Researcher: The target is the probable chemoreceptor glutamine deamidase CheD from Desulfovibrionales.

Target sequence: MGPEQVVLTGEFKMARNAGLLVARGVGSCVVACLWDQARKLGGMAHIPMPSSSLDVQEAAHSPGLYADTALVGLLLPMERRGARREHMSVRLAGAGNMFEGCEVGFMGQLPTGILTSVTEVLRTLGLHVAAQSVGGAFGRSVFFDVGSGAIEVKLTNGKRVLL

Starting minibinder: NNVDKEEFERNARKIFRMINDKLDMIRKLKYSEELQKRVARLVKSLEDLEKELDELMSQPSISEDTGQKFMVRLIVLGARFHHALMSAIDEN

Predicted starting complex, target first:
Amino acid sequence: MGPEQVVLTGEFKMARNAGLLVARGVGSCVVACLWDQARKLGGMAHIPMPSSSLDVQEAAHSPGLYADTALVGLLLPMERRGARREHMSVRLAGAGNMFEGCEVGFMGQLPTGILTSVTEVLRTLGLHVAAQSVGGAFGRSVFFDVGSGAIEVKLTNGKRVLL
Amino acid sequence: NNVDKEEFERNARKIFRMINDKLDMIRKLKYSEELQKRVARLVKSLEDLEKELDELMSQPSISEDTGQKFMVRLIVLGARFHHALMSAIDEN
């Protein structure tokens, strides 16, 4: 299993060979887990907002808040450590409707907006989404074992999903 | 352009209510000293944003840029409170 690293909202972290990357209490955010099996290199980003265009200055200081800057911010260091995009897989979790009935006009419905942005950024980066646990009115906790590549998602309704 | 101040305040206060509901739930739980420190920092951030909303509402107008940046910070804070609540539940 290895040491646990908690990936808080707006953060991204990586681990090599061993370790558990954890995001608890994932509501409307999208958690992206990148894994290069050959390098045993994994990364997790916990993304609360869809696009850096919402606040370019904040994105420069806190790139993990926005899908485009978070994914680039995670991917580039992974590549510097030897990860290769053609050998990487991505698994996604989150995008639950935790703010039922709440719309922020300029962002539309937040969970859908984040998921759409993450998906488009990943497509642009040439990364394939292999599996996901998204949507619904559920919170999620995500447990990414970098050594094995296993990802378990525990939903607030008691269900467990392996991605 | 400027935000519609009535709509802006209504949306902001709705999110504040959702956050305060989560905080009430957190406060009913026992949790680690580490999580207590996280919650304290989040409460400070909440208080700061409440003051900022009052300041914004005292102005004759609020630019769309200012309003958008405020709402982003408030929504991120909401996500952080949700994470803290689930962490507290996991510790119990």

Modeller: All structures and binding outcomes here are computed, not measured.

Researcher: What happens with arginine in place of the binder's Gln68, which rests against the target's Leu54 and Phe106 from helix 3?

Modeller: The variant is predicted to bind much better and becomes the current lead. Arg68 keeps the Leu54 contact, leaves Phe106 and hydrogen-bonds to the Leu54 backbone. Its long reach and hydrogen-bond donors probably suit a backbone carbonyl there.

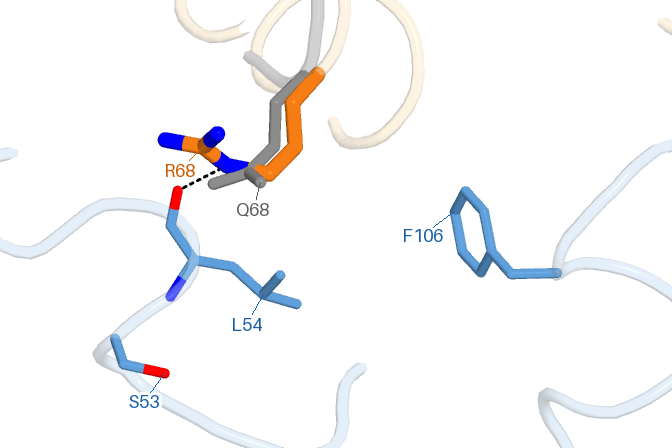
Arginine (orange) in place of the binder's Gln68 (gray), with target residues Ser53, Leu54 and Phe106 in blue. Each close-up shows one of several predicted models, with close polar atoms joined by dashes; the text follows the consensus of the predictions, so the two can differ.

Researcher: Further along helix 3, Asp90 forms a salt bridge with the target's Arg24. What about glutamine?

Modeller: That is computed to be strongly unfavorable. Gln90 still touches Arg24, but a neutral hydrogen bond replaces the salt bridge, apparently without making up for it.

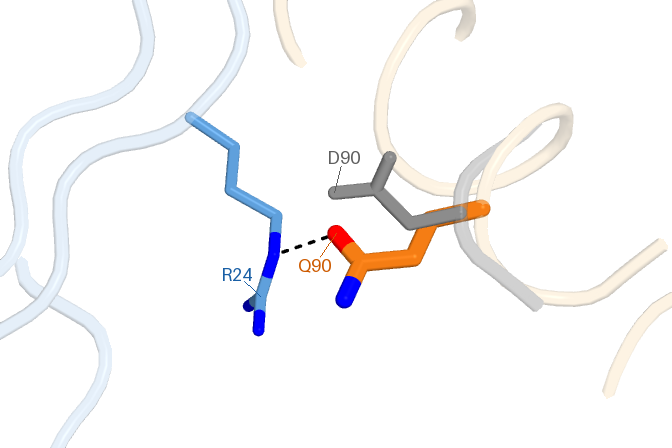
Glutamine in place of Asp90, beside the target's Arg24.

Researcher: And tyrosine in place of His83? This helix 3 histidine touches the target's Leu8 and Arg24 and hydrogen-bonds to the Arg24 backbone.

Modeller: Predicted binding is worse. Tyr83 keeps both neighbors and reaches the target's His46, but the hydrogen bond disappears. The larger ring may be poorly placed to meet that backbone.

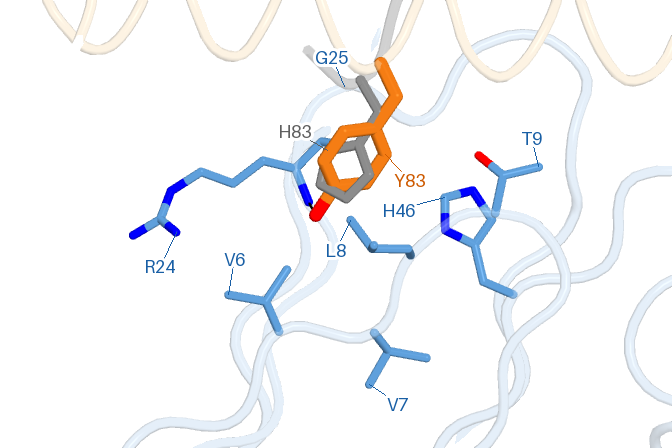
Tyrosine in place of His83, near the target's Leu8, Arg24 and His46.

Researcher: In helix 1 of the current lead, Lys14 only grazes the target's Cys102. How does tyrosine fare?

Modeller: It is computed to be about neutral, so Lys14 stays. The ring makes fuller contact with Cys102, but this spot seems peripheral.

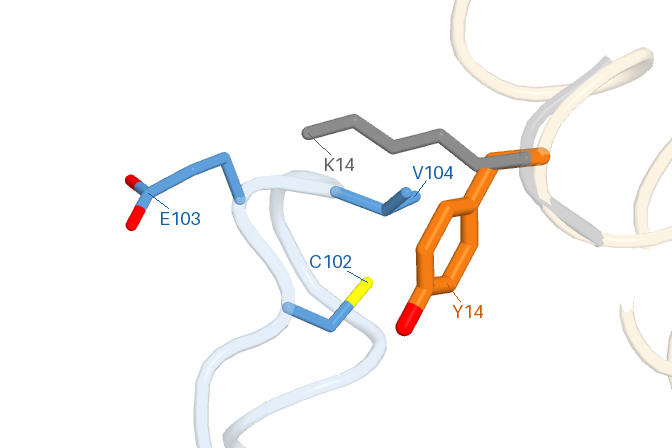
Tyrosine in place of Lys14, by the target's Cys102, Glu103 and Val104.

Researcher: What about phenylalanine in place of Arg38, which meets the target's Leu8 from helix 2?

Modeller: Predicted binding is essentially unchanged, and Arg38 stays. Phe38 also lies against Leu8. Elsewhere, small shifts may cancel out: the binder's His82 gains a hydrogen bond to the target's Gly25 backbone, for instance, while its Val76 loses touch with the target's Met49.

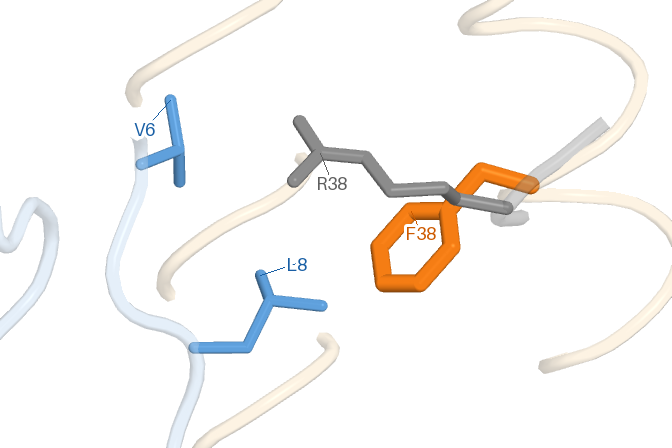
Phenylalanine in place of Arg38, with the target's Val6 and Leu8.

Researcher: Ile75, in helix 3, sits against the target's Met49, Phe106 and Met107. What does proline do there?

Modeller: The variant is predicted to bind far worse, and has no reliable binding pose. Proline lacks the backbone NH a helix needs, so it probably distorts helix 3 while removing a good partner for these hydrophobic loop residues.

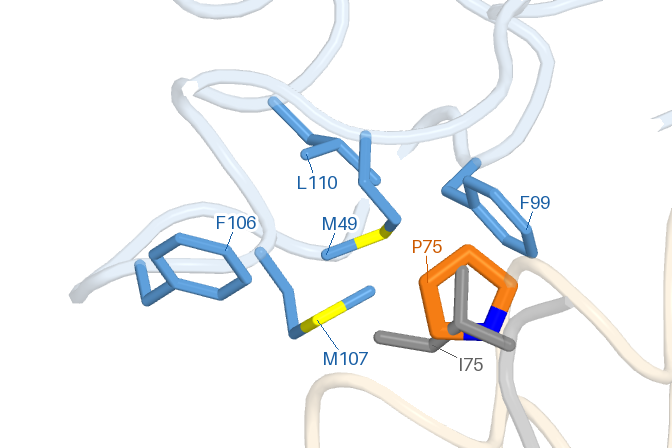
Proline in place of Ile75, among the target's Met49, Phe106 and Met107.

Researcher: Suppose tryptophan goes in place of Asp90, the salt-bridge partner of the target's Arg24.

Modeller: The prediction is about level, and the current lead keeps Asp90. Trp90 lies against the target's Arg24 and Phe143, while the binder's His83 shifts from Leu8 and Arg24 toward Gly25 and His46. Aromatic rings can interact well with arginine, so this broad surface may offset the lost salt bridge.

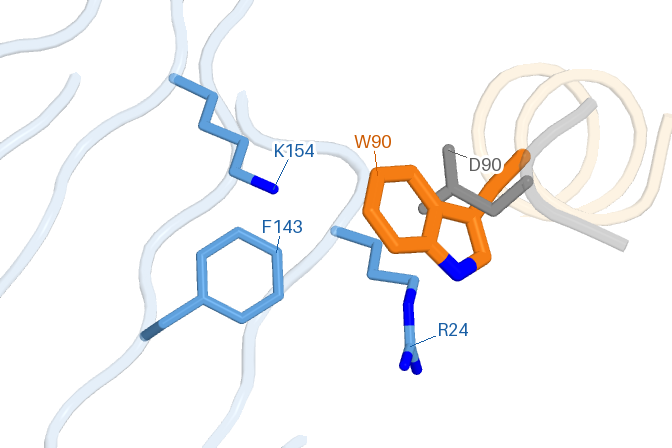
Tryptophan in place of Asp90, with the target's Arg24, Phe143 and Lys154.

Researcher: And isoleucine in place of Met86, which touches the target's Gly25 from helix 3?

Modeller: This mutation is computed to be favorable and joins Arg68 in the current lead. Ile86 touches the same glycine, so the contacts don't explain the gain. A stiffer, branched side chain might settle more readily against that stretch of strand.

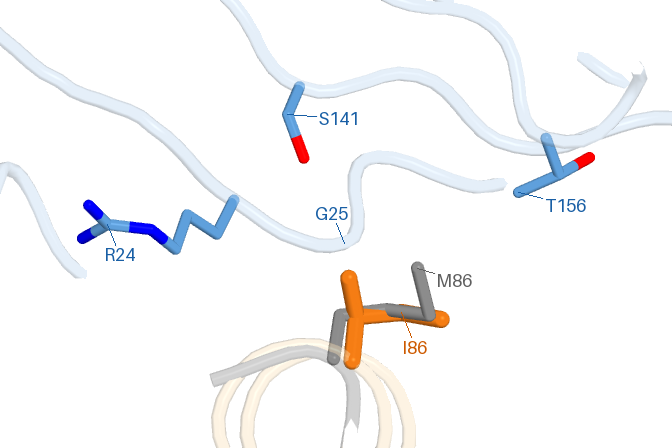
Isoleucine in place of Met86, near the target's Arg24, Gly25 and Ser141.

Researcher: Arg80, also in helix 3, touches the target's Thr9 and hydrogen-bonds to its backbone. What about methionine?

Modeller: Predicted binding is much worse, with no dependable pose. Methionine is long and flexible too, but it cannot donate that hydrogen bond, which is the likely problem.

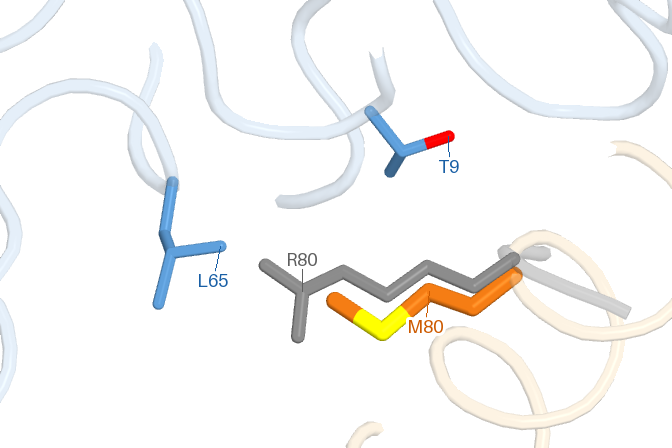
Methionine in place of Arg80, with the target's Thr9 and Leu65.

Researcher: How about asparagine in place of Asp90, opposite the target's Arg24?

Modeller: It is computed to be strongly unfavorable, and the binder's placement becomes uncertain. Asparagine has nearly aspartate's shape, which suggests that a side chain this small needs the negative charge.

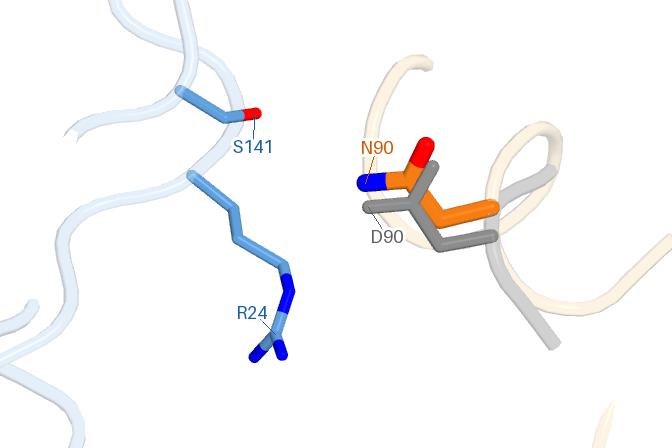
Asparagine in place of Asp90, near the target's Arg24 and Ser141.

Researcher: And phenylalanine in place of Arg80, which bonds to the target's Thr9 backbone?

Modeller: That variant is predicted to bind far worse and has no trustworthy pose. Like methionine, phenylalanine offers no side-chain donor, so hydrophobic bulk appears to be a poor substitute here.

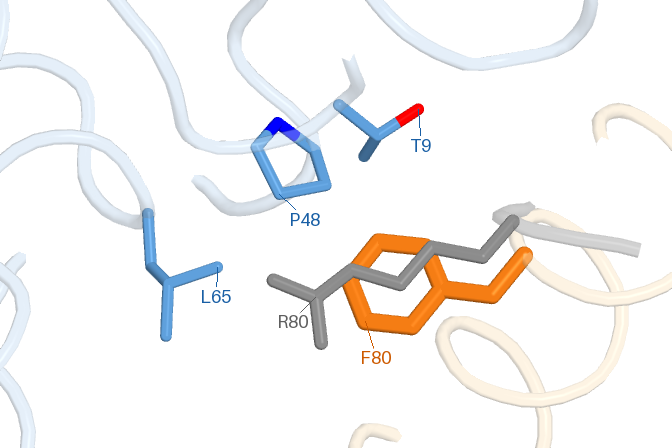
Phenylalanine in place of Arg80, with the target's Thr9, Pro48 and Leu65.

Researcher: What if leucine takes the place of Asp90 and its salt bridge to the target's Arg24?

Modeller: The computed effect is very unfavorable, and no convincing pose emerges. Leucine has neither aspartate's charge nor tryptophan's aromatic face, so it probably offers Arg24 little.

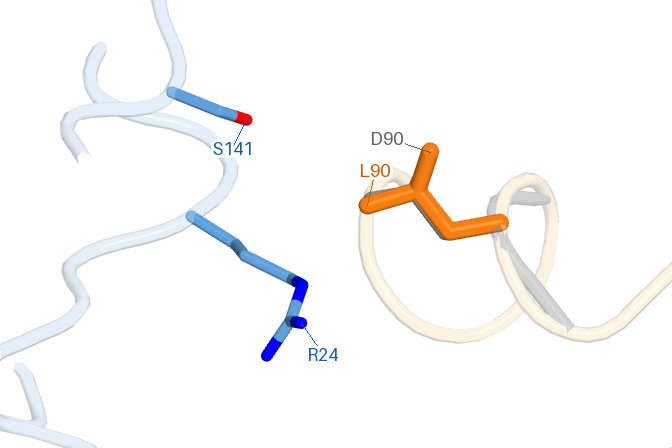
Leucine in place of Asp90, laid onto the earlier design's pose, near the target's Arg24 and Ser141.

Researcher: Arg68 touches the target's Leu54 and hydrogen-bonds to its backbone. What happens with lysine?

Modeller: Predicted binding is far worse. Lys68 makes no lasting contact with the target, though the binder's Ile75 picks up the target's Leu110. Positive charge alone seems insufficient, perhaps because lysine lacks arginine's reach and broad, flat tip.

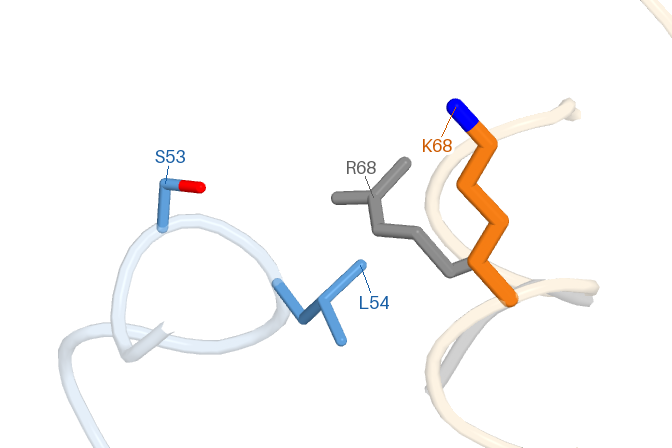
Lysine in place of Arg68, by the target's Ser53 and Leu54.

Researcher: Ala79, in helix 3, lightly brushes the target's Thr9 and Cys29. What about arginine there?

Modeller: It is computed to be highly unfavorable, leaving the pose in doubt. There is probably too little room between the helix and these target loops for a long, charged side chain.

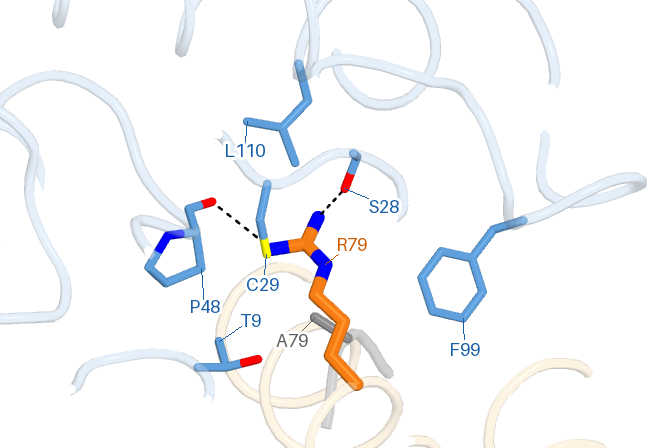
Arginine in place of Ala79, near the target's Thr9, Cys29 and Pro48.

Researcher: And serine in place of His83, which touches the target's Leu8 and Arg24 and bonds to the Arg24 backbone?

Modeller: The variant is predicted to bind much better and becomes the current lead. Ser83 keeps the backbone hydrogen bond and now touches Gly25 instead of Leu8. A small polar side chain may let the helix sit more snugly on the strand, which also fits tyrosine's poorer result.

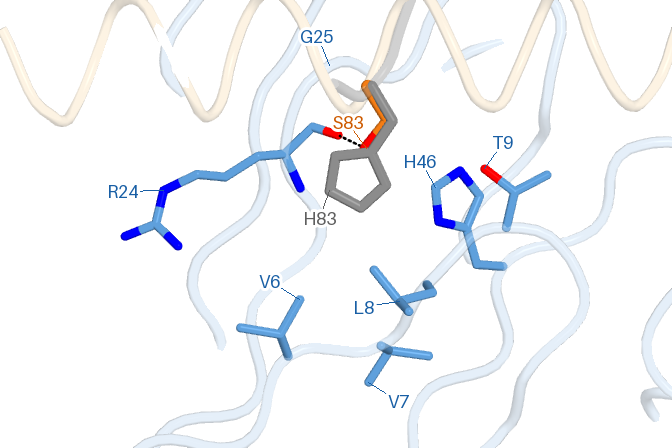
Serine in place of His83, near the target's Leu8, Arg24 and Gly25.

Researcher: What about isoleucine in place of Arg68, the hydrogen-bond partner of the target's Leu54 backbone?

Modeller: It is computed to be roughly neutral, so Arg68 stays. Ile68 trades Leu54 for the target's Phe106, and the binder's Ser83 loses its Gly25 contact. Hydrophobic contact with Phe106 may compensate for the hydrogen bond, whereas lysine provides neither.

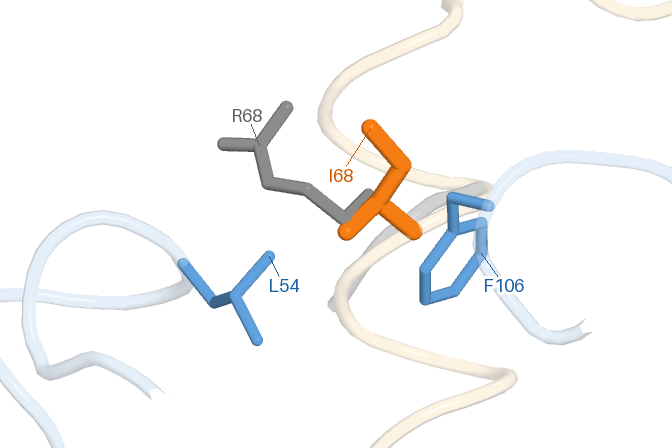
Isoleucine in place of Arg68, with the target's Leu54 and Phe106.

Researcher: Which design comes out best overall?

Modeller: The one carrying Arg68, Ser83 and Ile86. It is predicted to bind far better than the starting design, with a confidently modelled interface.

Final sequence: NNVDKEEFERNARKIFRMINDKLDMIRKLKYSEELQKRVARLVKSLEDLEKELDELMSQPSISEDTGRKFMVRLIVLGARFHSALISAIDEN

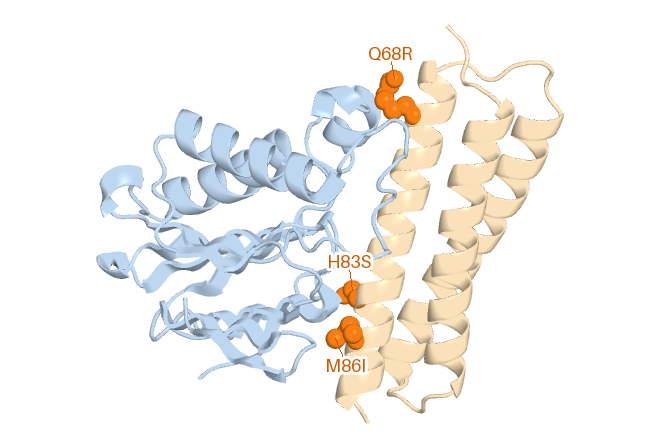
The whole final complex, with the target pale blue, the binder pale orange and the side chains that differ from the start as orange spheres.

Researcher: So what does this target want from a binder?

Modeller: The predictions favor an interface carried by helix 3, with hydrophobic Met71, Val72, Ile75 and Val76 covering the target's patch around Met49, Phe106 and Met107. They favor hydrogen bonds to the target's backbone: Arg68 to Leu54, Arg80 to Thr9 and a small Ser83 to Arg24. Isoleucine beats methionine at binder position 86, against the target's Gly25, and aspartate suits position 90, opposite Arg24. Isoleucine at 68 and tryptophan at 90 are comparable alternatives in the designs where they appear, while aromatic rings at 14 and 38 add little.

The predictions argue against lysine at 68, proline at 75, arginine at the seemingly cramped 79, methionine or phenylalanine at 80, tyrosine at 83, and glutamine, asparagine or leucine at 90.